Interviewer: What is the target, and where does the binder sit?

Designer: It is a TerB family tellurite resistance protein from Pedobacter, or possibly one domain of it. The modelled site is mostly helical, mixing acidic and hydrophobic side chains.

Interviewer: The target sequence is: MLRRDLLTAEIKKLAEALARILHLKTEGKTEEADQKLLDLLQIEYNLTDADLQVMDETEFSAFLKASAFPAEKLDVLSQILYSIFDPAHSTPKNKSLAIKLGQTYQLLITEHRTINMINLDREDVVKKYLSTNS

The starting nanobody is: QVQLVESGGGLVQAGGSLRLSCAASGIILSNYTAAWYRQDPGKQRALVARILINGMTFYDDSVKGRFTISRDNAKNTVHLQMNSLKPEDTAVYYCNAVSSNGVAEYWGQGTQVTVSS

Modelled complex:
Amino acid sequence: MLRRDLLTAEIKKLAEALARILHLKTEGKTEEADQKLLDLLQIEYNLTDADLQVMDETEFSAFLKASAFPAEKLDVLSQILYSIFDPAHSTPKNKSLAIKLGQTYQLLITEHRTINMINLDREDVVKKYLSTNS
Amino acid sequence: QVQLVESGGGLVQAGGSLRLSCAASGIILSNYTAAWYRQDPGKQRALVARILINGMTFYDDSVKGRFTISRDNAKNTVHLQMNSLKPEDTAVYYCNAVSSNGVAEYWGQGTQVTVSS
């Protein structure tokens, strides 16, 4: 049995943890959910909120390249970032998240050939946000 | 009370080396994203090098291969090793730290680096 089966189990646990956190948002527990999303970024991606905030587009691209996340883990990263992203507000932090989301979707599509309807719809939201708030 | 104190600046001939140090008190610097910025007269501060909490490093293109940012967690310091210095590297250098939640940001008072030809 290959190391891939162990990786699949780890990704499943991560996706289940994310699903529980996103359920908190549906219950109106947004502050609790946001903190748990940041905790998940730190634990699973070794990214603090500070690191995410200070990296520019070039730095984030280098981070993704150096980290070499498997496609499934990179996909969960995109879901976490999208959950923090607020398309209704034009702030520098939110614009920075939108740029990083775009970079993540591009990497999923071009390097990992990962295409699904949810990510395509979310990428369209991000693209519209950037074109309106540039 | 949080304080960042830079040291190691000075006058050096082109081709020389300097090692800047940033000593922190009132915080545990390994829990902060740290950076060195430079400021030229009349200009905004510009990033020179950054070290993330996760240990990943970034450099401005003009200093890649010549400068190295590093942490010494035992001494609660961040360093900038500056090799192959050029007159263009002349500036005031500032230490910067950003807390893990991104809320707190601290700056040192700066240290002058002067590179003569």

How are substitutions judged?

Designer: Each trial alters the running best and is compared with it. All structures and outcomes here are computed, not measured. Numbering is sequential along each chain, with no antibody scheme.

Interviewer: What does M56N do in the binder's CDR2?

Designer: Predicted affinity falls sharply. Methionine rests against target F63, whereas the asparagine variant has no reliable pose. A shorter, polar side chain probably suits that aromatic surface poorly.

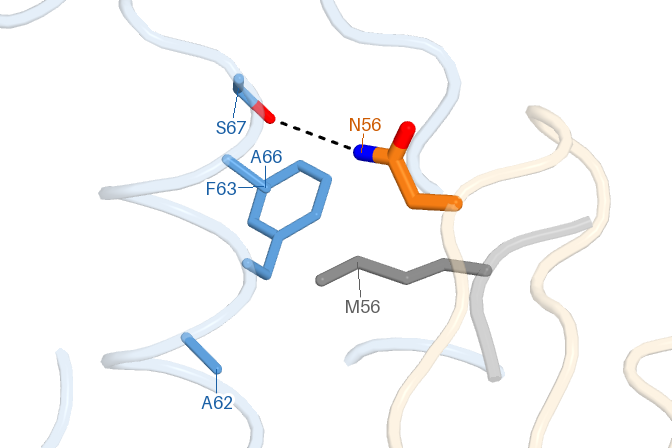
M56N is shown near target A62 and F63, with the old side chain gray, the new one orange and target residues blue. Throughout, dashed lines are the polar contacts of just the one model drawn; the text goes by what most predictions agree on, which may be fewer bonds.

Interviewer: What about T33V, I53M and S100F, one in each CDR?

Designer: The prediction is about level, so the starting design stays. V33 trades a hydrogen bond to target D51 for contact with target A50, still touching V54. Binder positions 53 and 100 keep their hydrogen bonds, which use the backbone and so may tolerate different side chains.

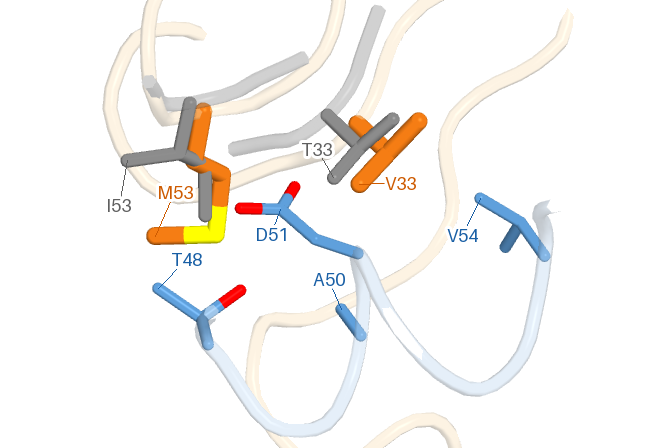
T33V and I53M appear beside target T48, A50, D51 and V54.

Interviewer: And V98K with N101D, in CDR3?

Designer: Predicted affinity hardly moves, and neither is kept. K98 lies against target V54 as valine does, plausibly through its hydrocarbon stem. Position 101 goes from marginal contact to a backbone hydrogen bond with target Q53, without net benefit.

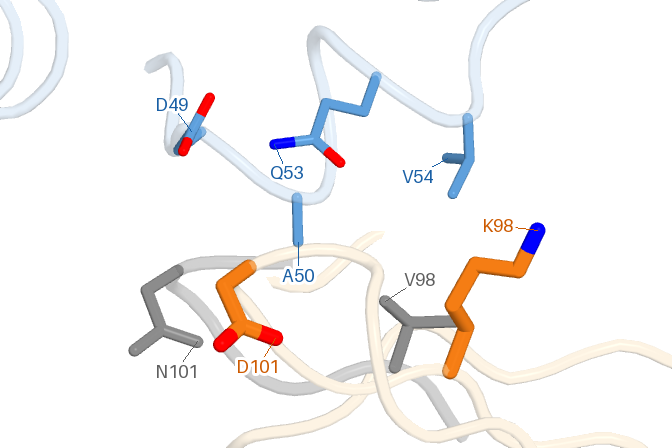
N101D and V98K are drawn with target D49, A50, Q53 and V54.

Interviewer: How do I53T in CDR2 and V103R in CDR3 fare?

Designer: They come out ahead in the prediction and enter the running best. T53 preserves contact with target T48 and the backbone bond to D51, while its hydroxyl adds another hydrogen bond to that aspartate. R103 has no consistent partner, but neither substitution is tested alone, so the credit is uncertain.

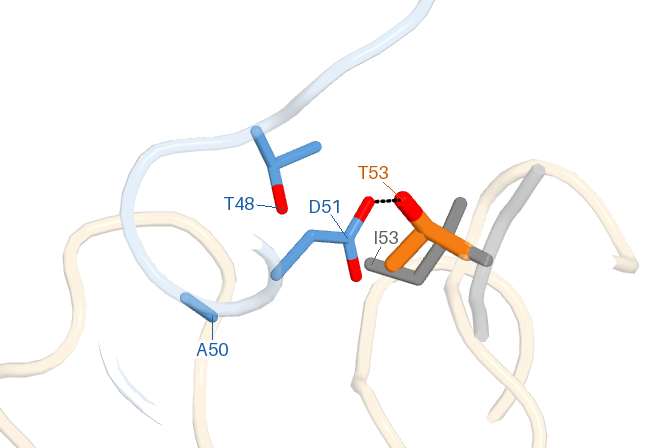
I53T is shown with target T48, A50 and D51.

Interviewer: What happens with L52F in CDR2, plus V98A?

Designer: The modelled interaction gets weaker, and both are dropped. L52 sits against target D51 and M55; phenylalanine also reaches V54 and E59, but neighbouring contacts shift, and binder F58 loses target M55. A98 only grazes target V54. Either crowding by the ring or the loss of valine's bulk could be responsible.

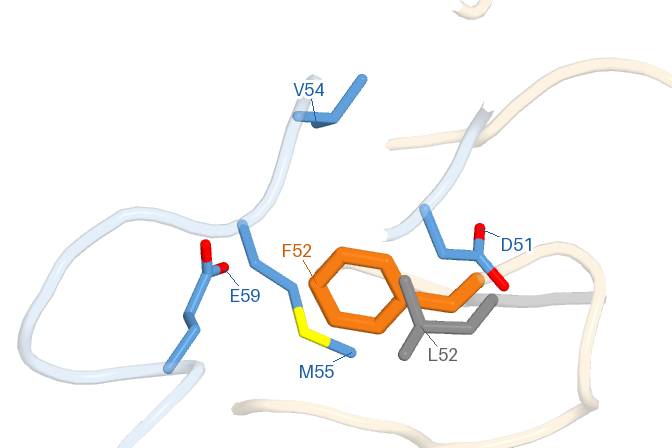
L52F appears among target D51, V54, M55 and E59.

Interviewer: And S100A alone?

Designer: It ranks about the same and is not adopted. Alanine retains contact with target T48 and backbone hydrogen bonds to D49 and A50, suggesting that the serine hydroxyl contributes little.

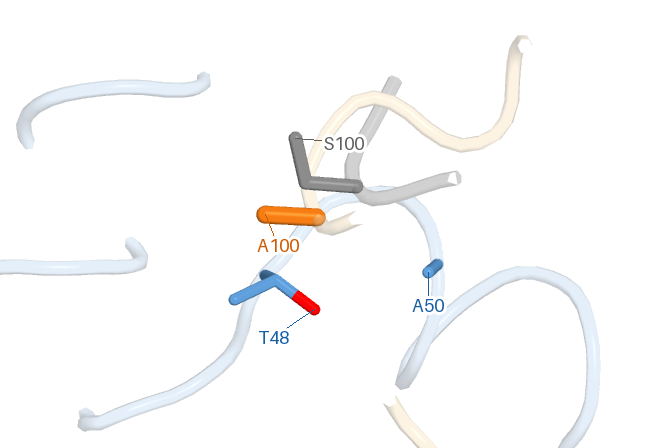
S100A is drawn beside target T48 and A50.

Interviewer: What about R50K and L52P in CDR2, with S99T in CDR3?

Designer: That variant ranks far lower and cannot be placed confidently. In the running best, R50 forms a salt bridge with target E59 and a hydrogen bond to the backbone of V54. Lysine may not manage both, and proline could distort the loop while removing leucine's packing. S99 only brushes the target to begin with.

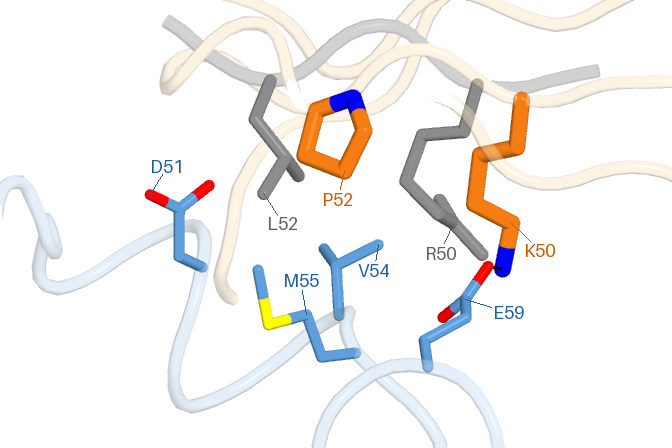
R50K and L52P are shown with target D51, V54, M55 and E59.

Interviewer: Suppose R50K comes with F58Y and S99N?

Designer: Predicted affinity again falls steeply, with no dependable pose. F58, in CDR2, lies against target M55 and E59, where an added hydroxyl may fit badly. R50K is common to both losses, which makes it a suspect without isolating it.

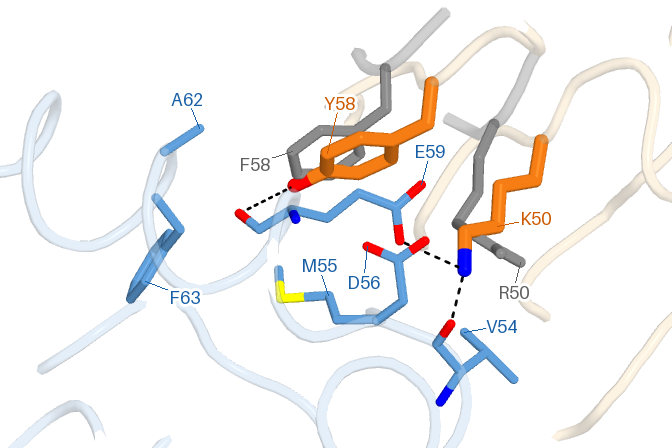
F58Y and R50K appear near target V54, M55, E59 and A62.

Interviewer: What do T53L, N54E and F58K do together?

Designer: They are expected to hurt badly, and the pose becomes uncertain. Leucine lacks the hydroxyl that bonds to target D51. Glutamate brings negative charge toward an acidic site, replacing an amide bonded to target N46's backbone, and lysine removes an aromatic ring. Any of these could matter.

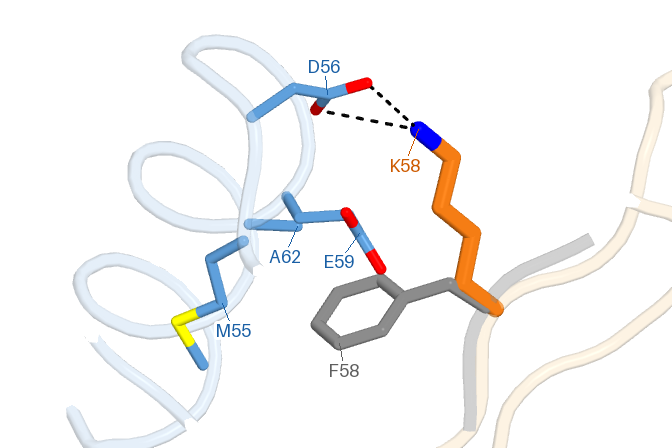
F58K is drawn with target M55, D56, E59 and A62.

Interviewer: And F58I by itself?

Designer: It comes out far behind in the prediction, with no trustworthy placement. Isoleucine is hydrophobic too, so the surface at target M55 and E59 seems to need phenylalanine's reach or flat shape.

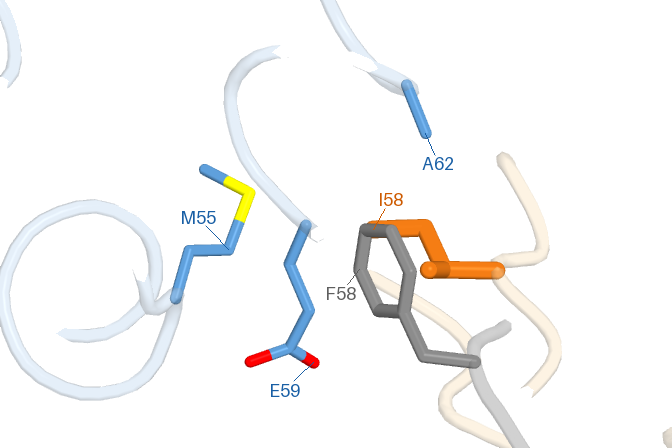
F58I is shown beside target M55, E59 and A62.

Interviewer: How about T33V, T53I and S100A?

Designer: Predicted affinity rises, and all three join R103 in the running best. V33 touches target A50 and V54, a good nonpolar match. Positions 33 and 53 give up their side-chain hydrogen bonds to target D51, while binder N54 gains a backbone bond to it. A100 keeps only its backbone bond to target A50. Since T33V and S100A each appear in an earlier neutral trial, the gain may depend on the combination.

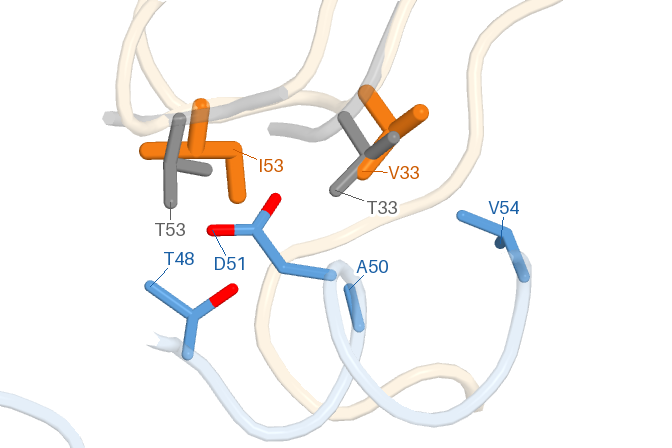
T33V and T53I appear with target T48, A50, D51 and V54.

Interviewer: What does L52I do?

Designer: It ranks lower, so leucine stays. Both isomers touch target D51 and M55, so the contacts do not explain the difference. Branching nearer the backbone may fit less comfortably.

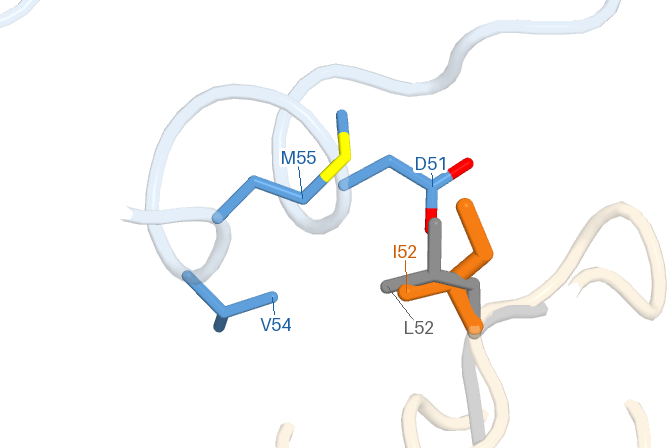
L52I is drawn near target D51, V54 and M55.

Interviewer: And L52E with A100E?

Designer: The modelled interaction gets much weaker, leaving no convincing pose. L52 lies against target D51, and A100 bonds to target A50, between two aspartates. Charge repulsion is plausible at either position, as is lost hydrophobic packing at 52.

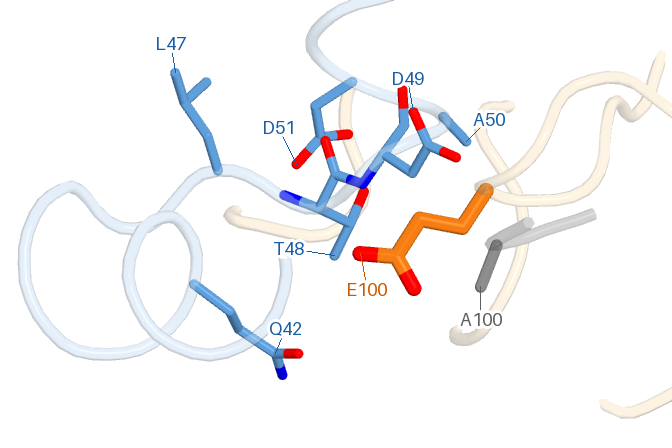
A100E is shown near target D49, A50 and D51, with the variant laid onto the earlier design's pose.

Interviewer: What about R50Y with L52F?

Designer: The pair falls far behind in the prediction, and its placement is unresolved. Tyrosine cannot reproduce arginine's salt bridge to target E59, and two neighbouring rings may crowd the surface around target V54 and M55.

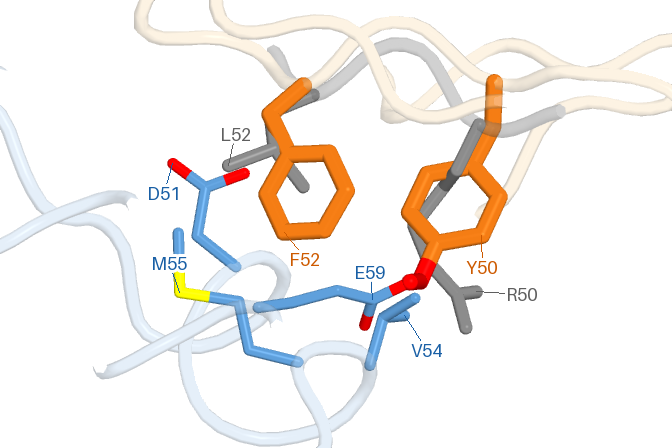
L52F and R50Y appear beside target D51, V54, M55 and E59.

Interviewer: What happens with G102P in CDR3?

Designer: The modelled interaction gets much stronger, making this the running best. Glycine skims target A50 and Q53, while proline makes no lasting contact, so the effect looks indirect. Binder A100 now nestles against target D49 and A50, and binder R50 against target E59, though each loses a hydrogen bond to the target's backbone. Proline restricts backbone motion and may hold CDR3 in a favorable shape.

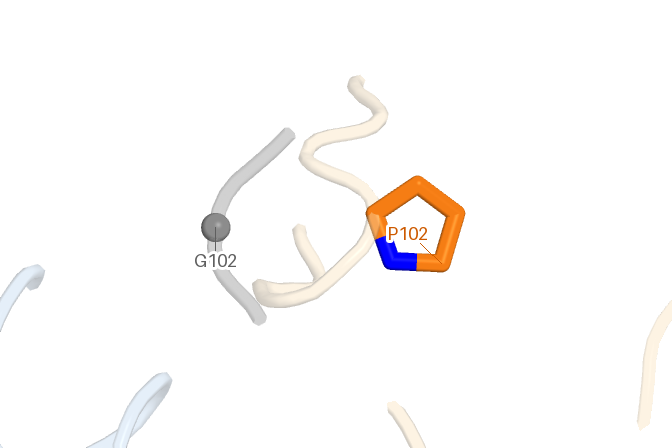
G102P is shown with the old binder laid onto the new pose and no target residue close enough to draw.

Interviewer: And L52T with N54Y?

Designer: Predicted affinity drops a long way, and neither is kept. T52 still touches target D51 but loses M55. Y54 reaches target T48 and hydrogen bonds to Q42, yet gives up asparagine's bonds to target N46 and D51. The new contacts apparently cannot make up for those lost.

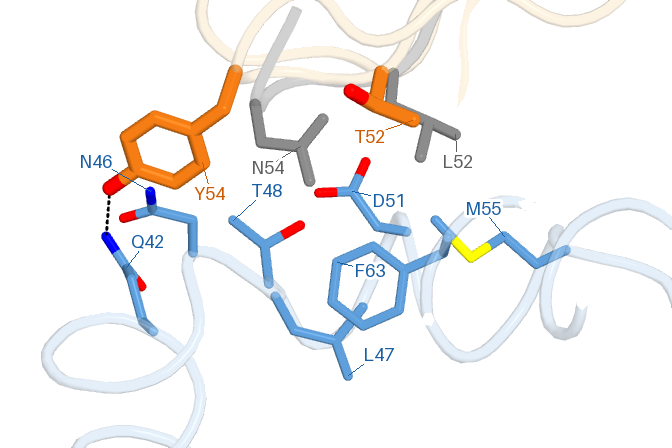
N54Y and L52T are drawn with target Q42, N46, T48, D51 and M55.

Interviewer: How do I53F and N54K fare?

Designer: They rank far lower, leaving the running best unchanged. F53 keeps isoleucine's contacts, and binder F58 gains target A62. K54 still touches target N46 but loses the hydrogen bonds to N46 and D51. That points toward asparagine's importance, although position 54 is never changed alone.

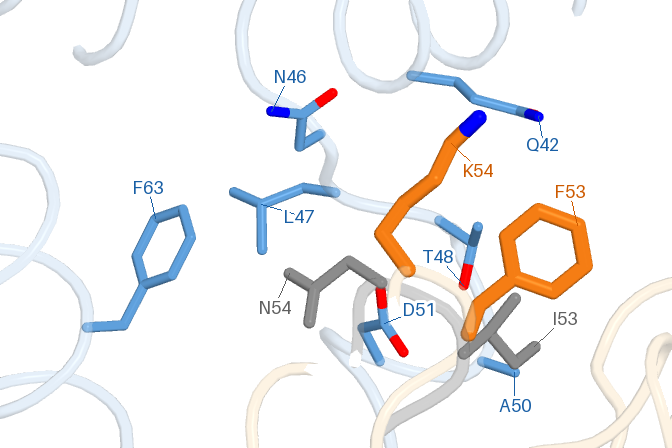
I53F and N54K appear near target N46, T48 and D51.

Interviewer: Which design is best overall?

Designer: The one carrying T33V, S100A, G102P and V103R, which ranks far above the start and has a confidently predicted interface. Its sequence is: QVQLVESGGGLVQAGGSLRLSCAASGIILSNYVAAWYRQDPGKQRALVARILINGMTFYDDSVKGRFTISRDNAKNTVHLQMNSLKPEDTAVYYCNAVSANPRAEYWGQGTQVTVSS

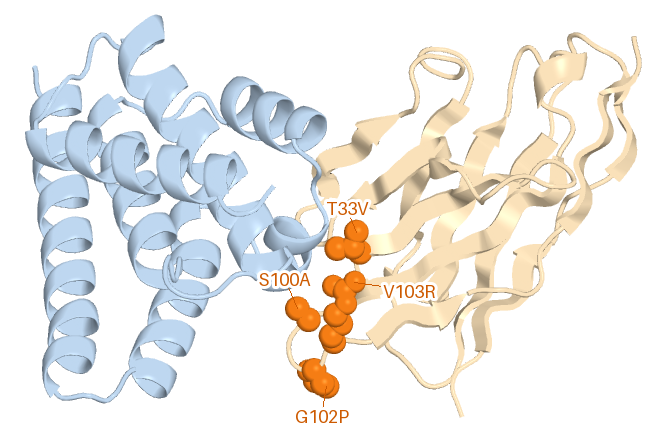
The whole final complex is shown with the target pale blue, the binder pale orange and side chains that differ from the start as orange spheres.

Interviewer: So what does this target want from a binder?

Designer: The predictions favor an interface carried by CDR2. Its hydrophobic core is L52 against target M55, M56 against target A62 and F63, and F58 against target M55 and E59. Single substitutions support all three choices. On the less direct evidence of combined substitutions, they favor arginine at 50 for target E59 and asparagine at 54 for target N46 and D51. Position 53 appears more tolerant, bonding to target D51 through its backbone.

Around that core, they favor small nonpolar side chains at 33 and 100 near target A50, in combination, and proline at 102. In the final model, V98 touches target V54, while N101 and R103 hydrogen bond to target D49 and Q53, respectively. The predictions argue against reshaping L52 or F58, putting a short polar residue at 56, and probably adding glutamate at 52, 54 or 100 beside this acidic surface.